Q: The target is a spore coat protein from Bacillales: MSSKKHKHRKEFEESLMEDFTHGNHHHHPHPPPHHEEDHGHCHEEHDNDDKDCICSIVKRILKAQEMVDDCRCRVSCERSIRQLHTPYECPPADTIPFTLTCGCDLFCGKGAIYSRHGNFCLISSPFFRVKKVDHHCCAVLELLWPTFDGEPIKGPLTCRDNNFPCNDFNGFIGTGVCITVDLSCFCSISCLKPHMVNKATASQIQQIIKGH

The starting minibinder is: SEERIRELEAELARLKEILEDLYMSFVPNPMDEGEFFRQYKRYFKKYVAAKAELIRLEREAAQ

Folding the sequences together gives this model.
């Protein structure tokens, strides 16, 4: 299967490469991931063609979170040179929490959280932040726990019967409980307002466990 | 003074809303990544500067 003549592709690639040289550095040689097996066995270039709207939204959430973190690093370095006495480099929010539905139901992720005493508790939460998404739209999501003024809401959280109770909460903490999901399996995503989401403290973890 | 502290608190609240709106607007609509980064950095610098001044004035008032 062999060779493809790329006469007109050479012109195209040369044009692209010239656009990339204003920094005076080239990535040579750069093998194009552009080959197709006759078997239809593998499609390594499909990540850019993903039409799954949920996967696209989750990827943009991740990108936004990364850019906000990168922006903080740049400002912090510049500010540290000028002002060494005040630690106020935190952005007002670092996370876009979201929920998902599966079929007609709100999806609750489940996983184990450990107490300080070594016991574990299975927890359930419909609230997530994205940690990573690959090119096959497999995502690592961290379960978030709702709080009011830093105090974890008493559990358990439930997704039964499409009834999500109105909870009076104003924040989230990161449980450290991660699940891996196939984003193509969901019907909808709902993004919440940006929040600052810190890792749950040992005391907060204990409160979550006790509320079960 | 007290008046200046109130002005800074109002400015911080305004900047917080701008930063949150930028963050949320990037998700549903394709804003250029460079434009997002540029705008966010600009307002975040103002936020940090206003916060630093507020902290300084609060320390002076406590003396």
């Amino acid at each position: 299967m062999s060779s493809k003549k790329h006469k007109h592709r050479k012109e195209f690639e040369e044009s692209l490469m010239e656009d990339f040289t204003h920094g005076n550095h080239h990535h040579h040689p750069h093998p194009p991931p552009h080959h197709e097996e006759d078997h239809g066995h593998c499609h390594e270039e499909h990540d850019n063609d993903d039409k799954d709207c949920i996967c696209s939204i989750v990827k943009r959430i991740l990108k936004a979170q990364e850019m906000v973190d990168d922006c903080r690093c740049r400002v912090s370095c510049e500010r540290s040179i000028r002002q060494l006495h005040t630690p106020y480099e935190c952005p007002p929010a670092d996370t876009i929490p979201f929920t998902l539905t599966c079929g007609c139901d709100l999806f609750c992720g489940k996983g184990a959280i450990y107490s300080r005493h070594g016991n574990f508790c299975l927890i359930s939460s419909p609230f997530f932040r994205v940690k990573k998404v690959d090119h096959h739209c497999c995502a690592v999501l961290e379960l978030l726990w709702p709080t009011f003024d830093g105090e974890p809401i008493k559990g358990p959280l439930t997704c039964r019967d499409n009834n999500f109770p109105c909870n009076d909460f104003n924040g989230f903490i990161g449980t450290g409980v991660c699940i891996t999901v196939d984003l193509s399996c969901f019907c909808s995503i709902s993004c919440l307002k940006p929040h600052m989401v810190n890792k749950a403290t040992a005391s907060q973890i204990q409160q979550i466990i006790k509320g079960h | 003074s007290e008046e200046r502290i109130r002005e800074l608190e109002a400015e911080l609240a305004r900047l917080k809303e701008i930063l949150e709106d930028l963050y949320m607007s990037f998700v549903p609509n394709p804003m250029d990544e460079g434009e997002f980064f540029r705008q966010y950095k600009r307002y975040f610098k103002k936020y940090v500067a206003a916060k630093a001044e507020l902290i300084r004035l609060e320390r002076e008032a406590a003396q």

A: All structures and binding effects here are computed estimates, which only experiments could confirm.

Q: What do Pro30Gly, in the binder's loop, and Phe37Lys, in its second helix, do?

A: They make binding more likely, by the model. Phe37 lies against target Asp70, whereas Lys37 rests on target Met67. Gly30 only grazes target Arg60, as proline does, but may let the loop relax. Binder Tyr23 also moves its hydrogen bond from the backbone of target Asp94 to that of Ala93. Either swap could be responsible, and both carry forward into the parent, the design on which further swaps are made.

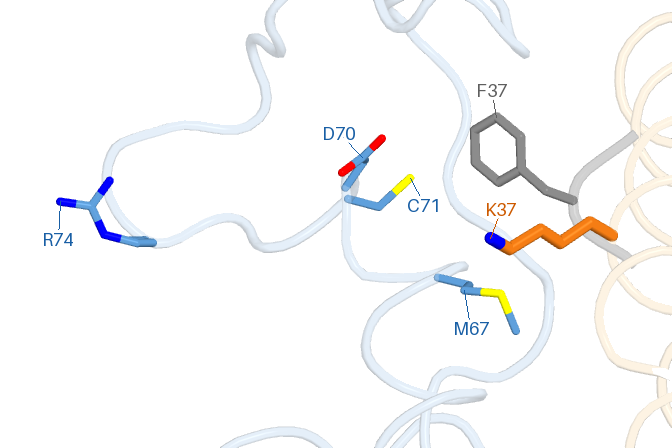
Phe37Lys, with the old side chain gray, the new one orange, and target Met67, Asp70, Cys71 and Arg74 blue. These views use one predicted model apiece and draw its polar contacts as dashes; the discussion ignores those that don't recur across predictions.

Q: How about Met31Asp in the loop with Lys45Val in the second helix?

A: The model rates this design far less likely to bind. In the parent, Met31 hydrogen-bonds through its backbone to target Arg60, and Lys45 has no lasting contact. The variant cannot be placed reliably, so the cause is unclear.

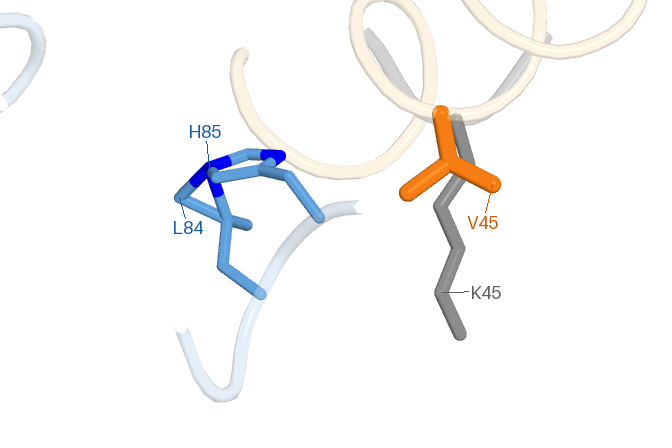
Lys45Val overlaid on the parent's pose, near target Leu84 and His85.

Q: And Phe26Tyr in the first helix with Lys51Tyr in the second?

A: Binding is predicted to be much less likely, and no dependable pose emerges. Binder Phe26 nestles among Arg60, Lys63, Ala64 and Met67 on a target helix, while Lys51 just brushes target Glu89. An added hydroxyl may be hard to accommodate at 26, though the swaps are not separated.

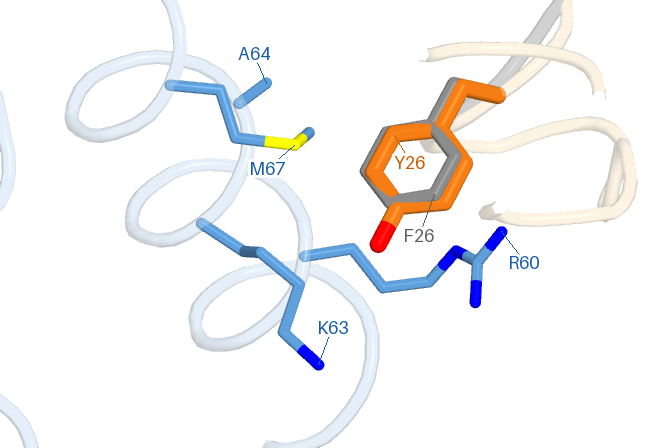
Phe26Tyr overlaid on the parent's pose, with target Arg60, Lys63, Ala64 and Met67.

Q: What about Phe44Tyr alone, in the second helix?

A: It is less likely to bind, by the model. Phe44 sits against target Cys90 and Pro91. Tyrosine keeps Pro91 and hydrogen-bonds to the backbone of target Glu89, but loses Cys90. The new bond apparently does not repay the lost packing, so phenylalanine stays.

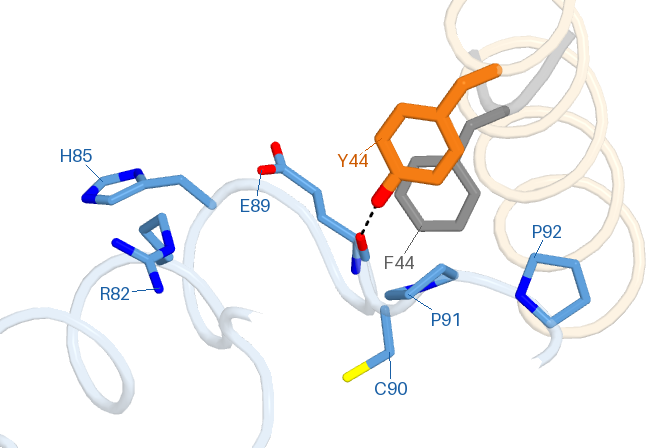
Phe44Tyr beside target Glu89, Cys90, Pro91 and Pro92.

Q: What happens with Met31Glu and Glu33Asp, where the loop meets the second helix?

A: Predicted binding becomes far less likely, with no trustworthy pose. Binder Glu33 forms a salt bridge with target Lys63, which the shorter aspartate may not reach. Both designs with an acid at 31 fare badly, so losing that methionine could also matter.

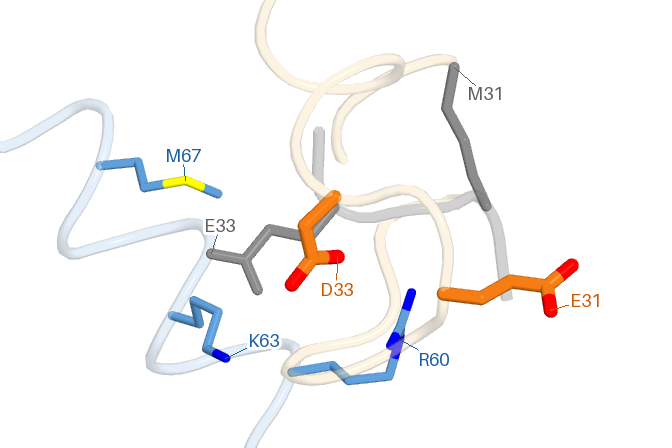
Met31Glu and Glu33Asp overlaid on the parent's pose, with target Arg60, Lys63 and Met67.

Q: And Phe36Val, a turn further along?

A: This swap alone leaves the design far less likely to bind, and the model finds no convincing placement. Phe36 covers target Ala64 and Met67. Valine probably cannot fill that space, and its branched shape also suits a helix less well.

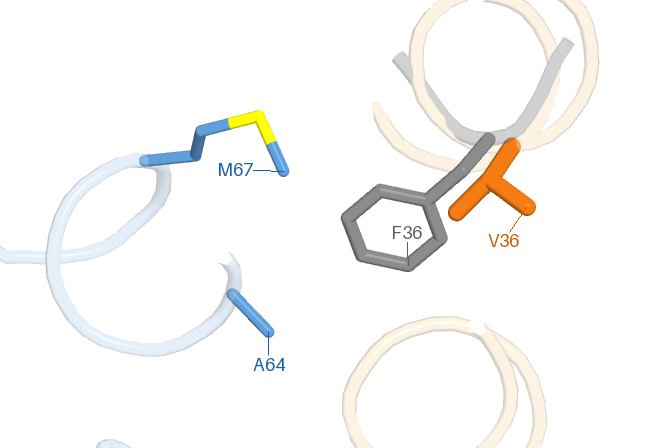
Phe36Val overlaid on the parent's pose, with target Ala64 and Met67.

Q: What does Val48Lys do in the same helix?

A: The predicted chance of binding hardly moves. Val48 leans on target Glu89, while lysine only skims target Tyr88 and forms no salt bridge with the glutamate. Nearby opposite charges do not necessarily pair. The parent keeps valine.

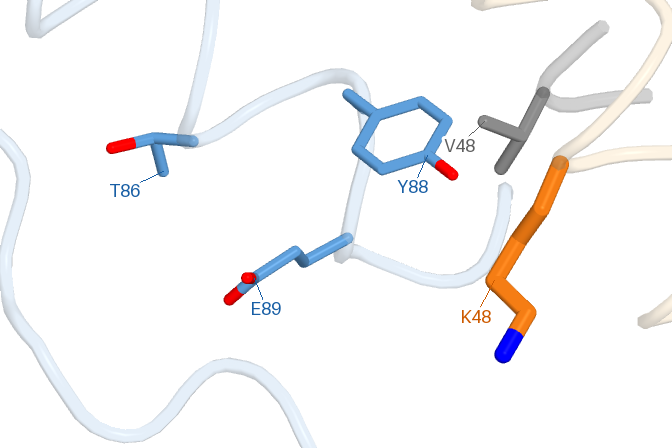
Val48Lys near target Thr86, Tyr88 and Glu89.

Q: And Val48Ile, together with Leu19Glu in the first helix?

A: By the model, this is about as likely to bind as the parent, which stays. Ile48 preserves the contact with target Glu89. Leu19 rests on target Pro92, whereas Glu19 only grazes it, and binder Lys16 loses its contact there too. That packing seems to tolerate some loosening.

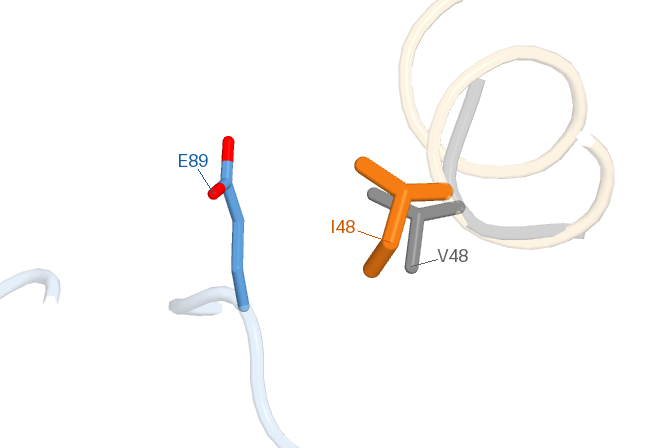
Val48Ile beside target Glu89, with the parent overlaid on the new pose.

Q: What about Pro28Leu, at the end of the first helix?

A: That design is far more likely to bind, by the model, and becomes the parent. Proline makes no consistent contact, but leucine reaches target Ile57. Burying these hydrophobic side chains together plausibly explains the gain, and replacing proline may also steady the helix end.

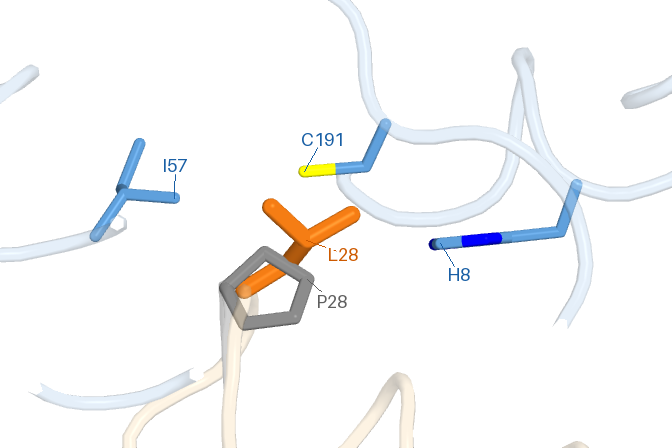
Pro28Leu near target Ile57 and Cys191, with the earlier binder overlaid on the new pose.

Q: How do Phe26Trp and Lys51His fare?

A: They make binding much less likely in the prediction, which gives no reliable pose. Lys51 has no stable contact in this parent, so suspicion falls on tryptophan, perhaps too bulky for the space Phe26 fills between target Arg60 and Met67.

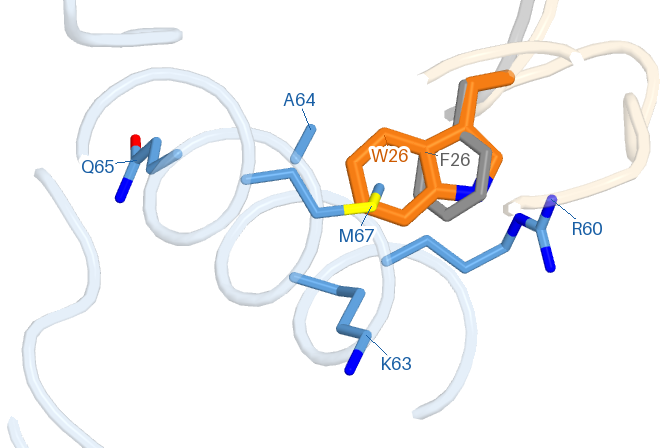
Phe26Trp overlaid on the parent's pose, with target Arg60, Lys63, Ala64 and Met67.

Q: And Glu20Leu in the first helix with Tyr40Ile in the second?

A: The modelled likelihood of binding drops sharply. Leu20 still touches target Pro194 but cannot keep glutamate's salt bridge to target Lys193. Ile40 loses tyrosine's contact with target Val68. The binder also shifts, parting its Phe26 from target Met67 and its Tyr47 from target Pro92. Either swap could contribute, and neither is kept.

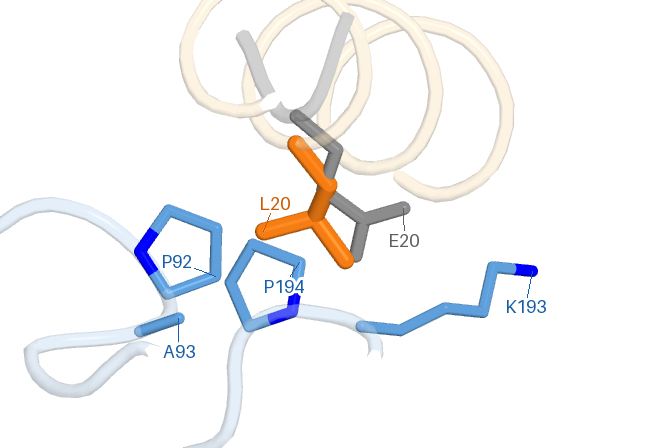
Glu20Leu near target Pro92, Ala93, Lys193 and Pro194.

Q: What if Phe26Tyr comes with Lys16Glu, also in the first helix?

A: That is less likely to bind, by the model. Glu16 stays against target Pro92, and Tyr26 keeps phenylalanine's contacts, but binder Met24 loses target Pro194 and binder Val27 loses target Ile96. Both designs containing Tyr26 fall behind, which suggests the hydroxyl is unwelcome without proving it.

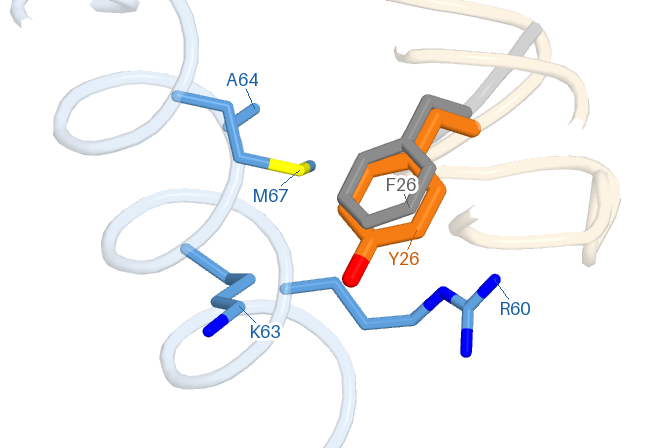
Phe26Tyr among target Arg60, Lys63, Ala64 and Met67.

Q: How about Glu20Ala and Tyr23Met, a turn apart on that helix?

A: The model finds binding more likely, and both swaps join the parent. Ala20 keeps target Pro194 without the salt bridge to Lys193. Met23 gives up tyrosine's hydrogen bond to target Ala93 and its contact with Ala64, but retains target Val68, Ile96 and Pro194 as the pose shifts. Flexible methionine may fit this hydrophobic patch better, though neither swap is isolated. The salt bridge looks dispensable, which points toward Tyr40Ile in the earlier drop.

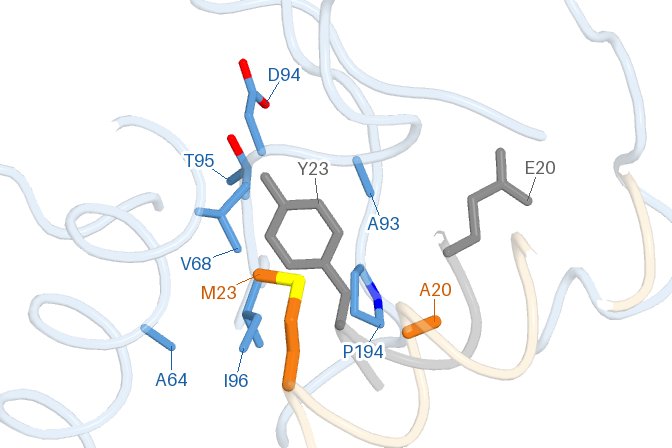
Tyr23Met and Glu20Ala with target Ala64, Val68, Ala93, Ile96 and Pro194.

Q: And Lys51Arg with Glu58Lys, late in the second helix?

A: Predicted binding is essentially unchanged, so the parent stands. Neither position holds onto the target before or after, which probably explains why even a charge reversal matters little.

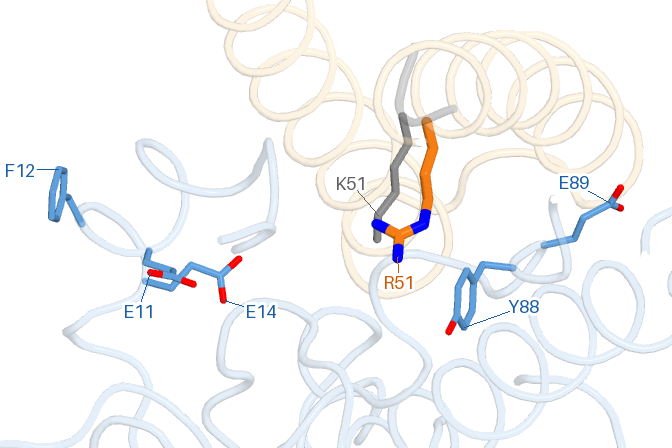
Lys51Arg with target Glu11, Phe12, Glu14, Tyr88 and Glu89.

Q: What do Leu12Tyr and Lys16Met do in the first helix?

A: They leave binding about equally likely, by the model, and are not carried forward. Position 12 stays clear of the target. Met16 lies on target Pro92 as lysine does, suggesting that this contact uses the carbon chain rather than the charge.

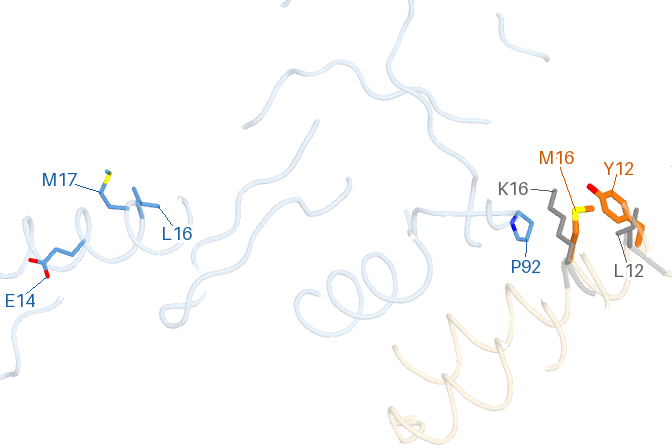
Lys16Met and Leu12Tyr with target Glu14, Leu16, Met17 and Pro92.

Q: What about Val27Trp in the first helix and Leu54Tyr in the second?

A: This design is computed to be far less likely to bind, with no credible pose. Val27 tucks against target Arg60, Ile61 and Ile96, while Leu54 lies outside the interface. Crowding by the large tryptophan is the likelier cause.

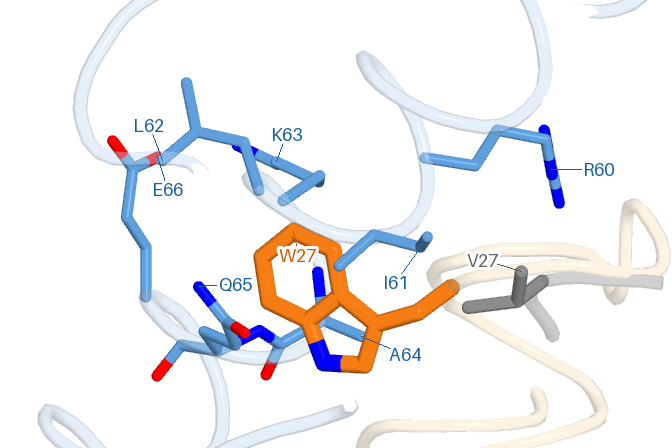
Val27Trp overlaid on the parent's pose, near target Arg60, Ile61 and Ala64.

Q: And Leu12Lys with Glu17Arg, both in the first helix?

A: The model sees little difference in how likely it is to bind. The pose moves, but neither position engages the target with the old or new side chain. The parent is retained.

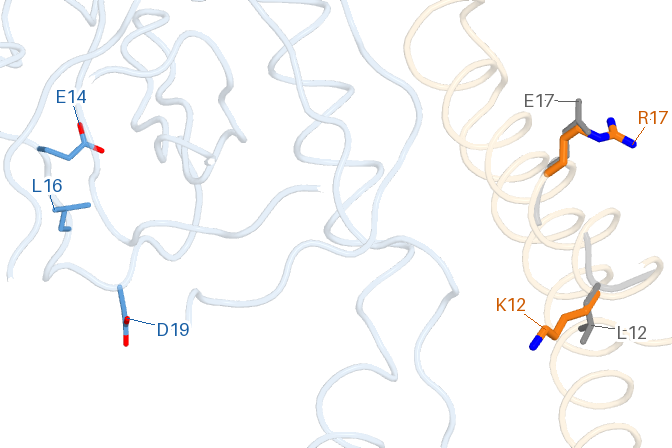
Glu17Arg and Leu12Lys with target Glu14, Leu16 and Asp19.

Q: Which design comes out best overall?

A: The one carrying Glu20Ala, Tyr23Met, Pro28Leu, Pro30Gly and Phe37Lys. By the model, it is far more likely to bind than the start, and its interface is predicted with confidence.

Its sequence is: SEERIRELEAELARLKEILADLMMSFVLNGMDEGEFKRQYKRYFKKYVAAKAELIRLEREAAQ

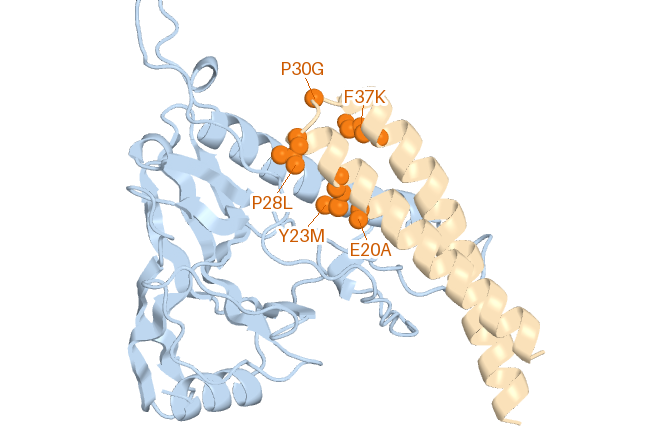
The final complex, with the target pale blue, the binder pale orange and side chains that differ from the start as orange spheres.

Q: What does this target want from a binder?

A: The predictions favor a hydrophobic face with closely matched side chain sizes. On the binder's first helix, that means Met23 against target Val68, Ile96 and Pro194, Phe26 against target Ala64 and Met67, a compact Val27 at target Ile61, and Leu28 reaching target Ile57, the only gain traced to a single swap.

On the second helix, they favor aromatic rings: Phe36 on target Met67 and Val68, probably Tyr40 on Val68, and Phe44 along the target loop from Glu89 to Pro92. They also support keeping binder Met31 and the salt bridge from binder Glu33 to target Lys63.

Binder positions 12, 17, 48 and 58 appear tolerant. The predictions argue against shrinking 36 or adding a hydroxyl at 44 and, less certainly because those swaps come in pairs, against larger rings at 26, bulk at 27, acids at 31 and isoleucine at 40.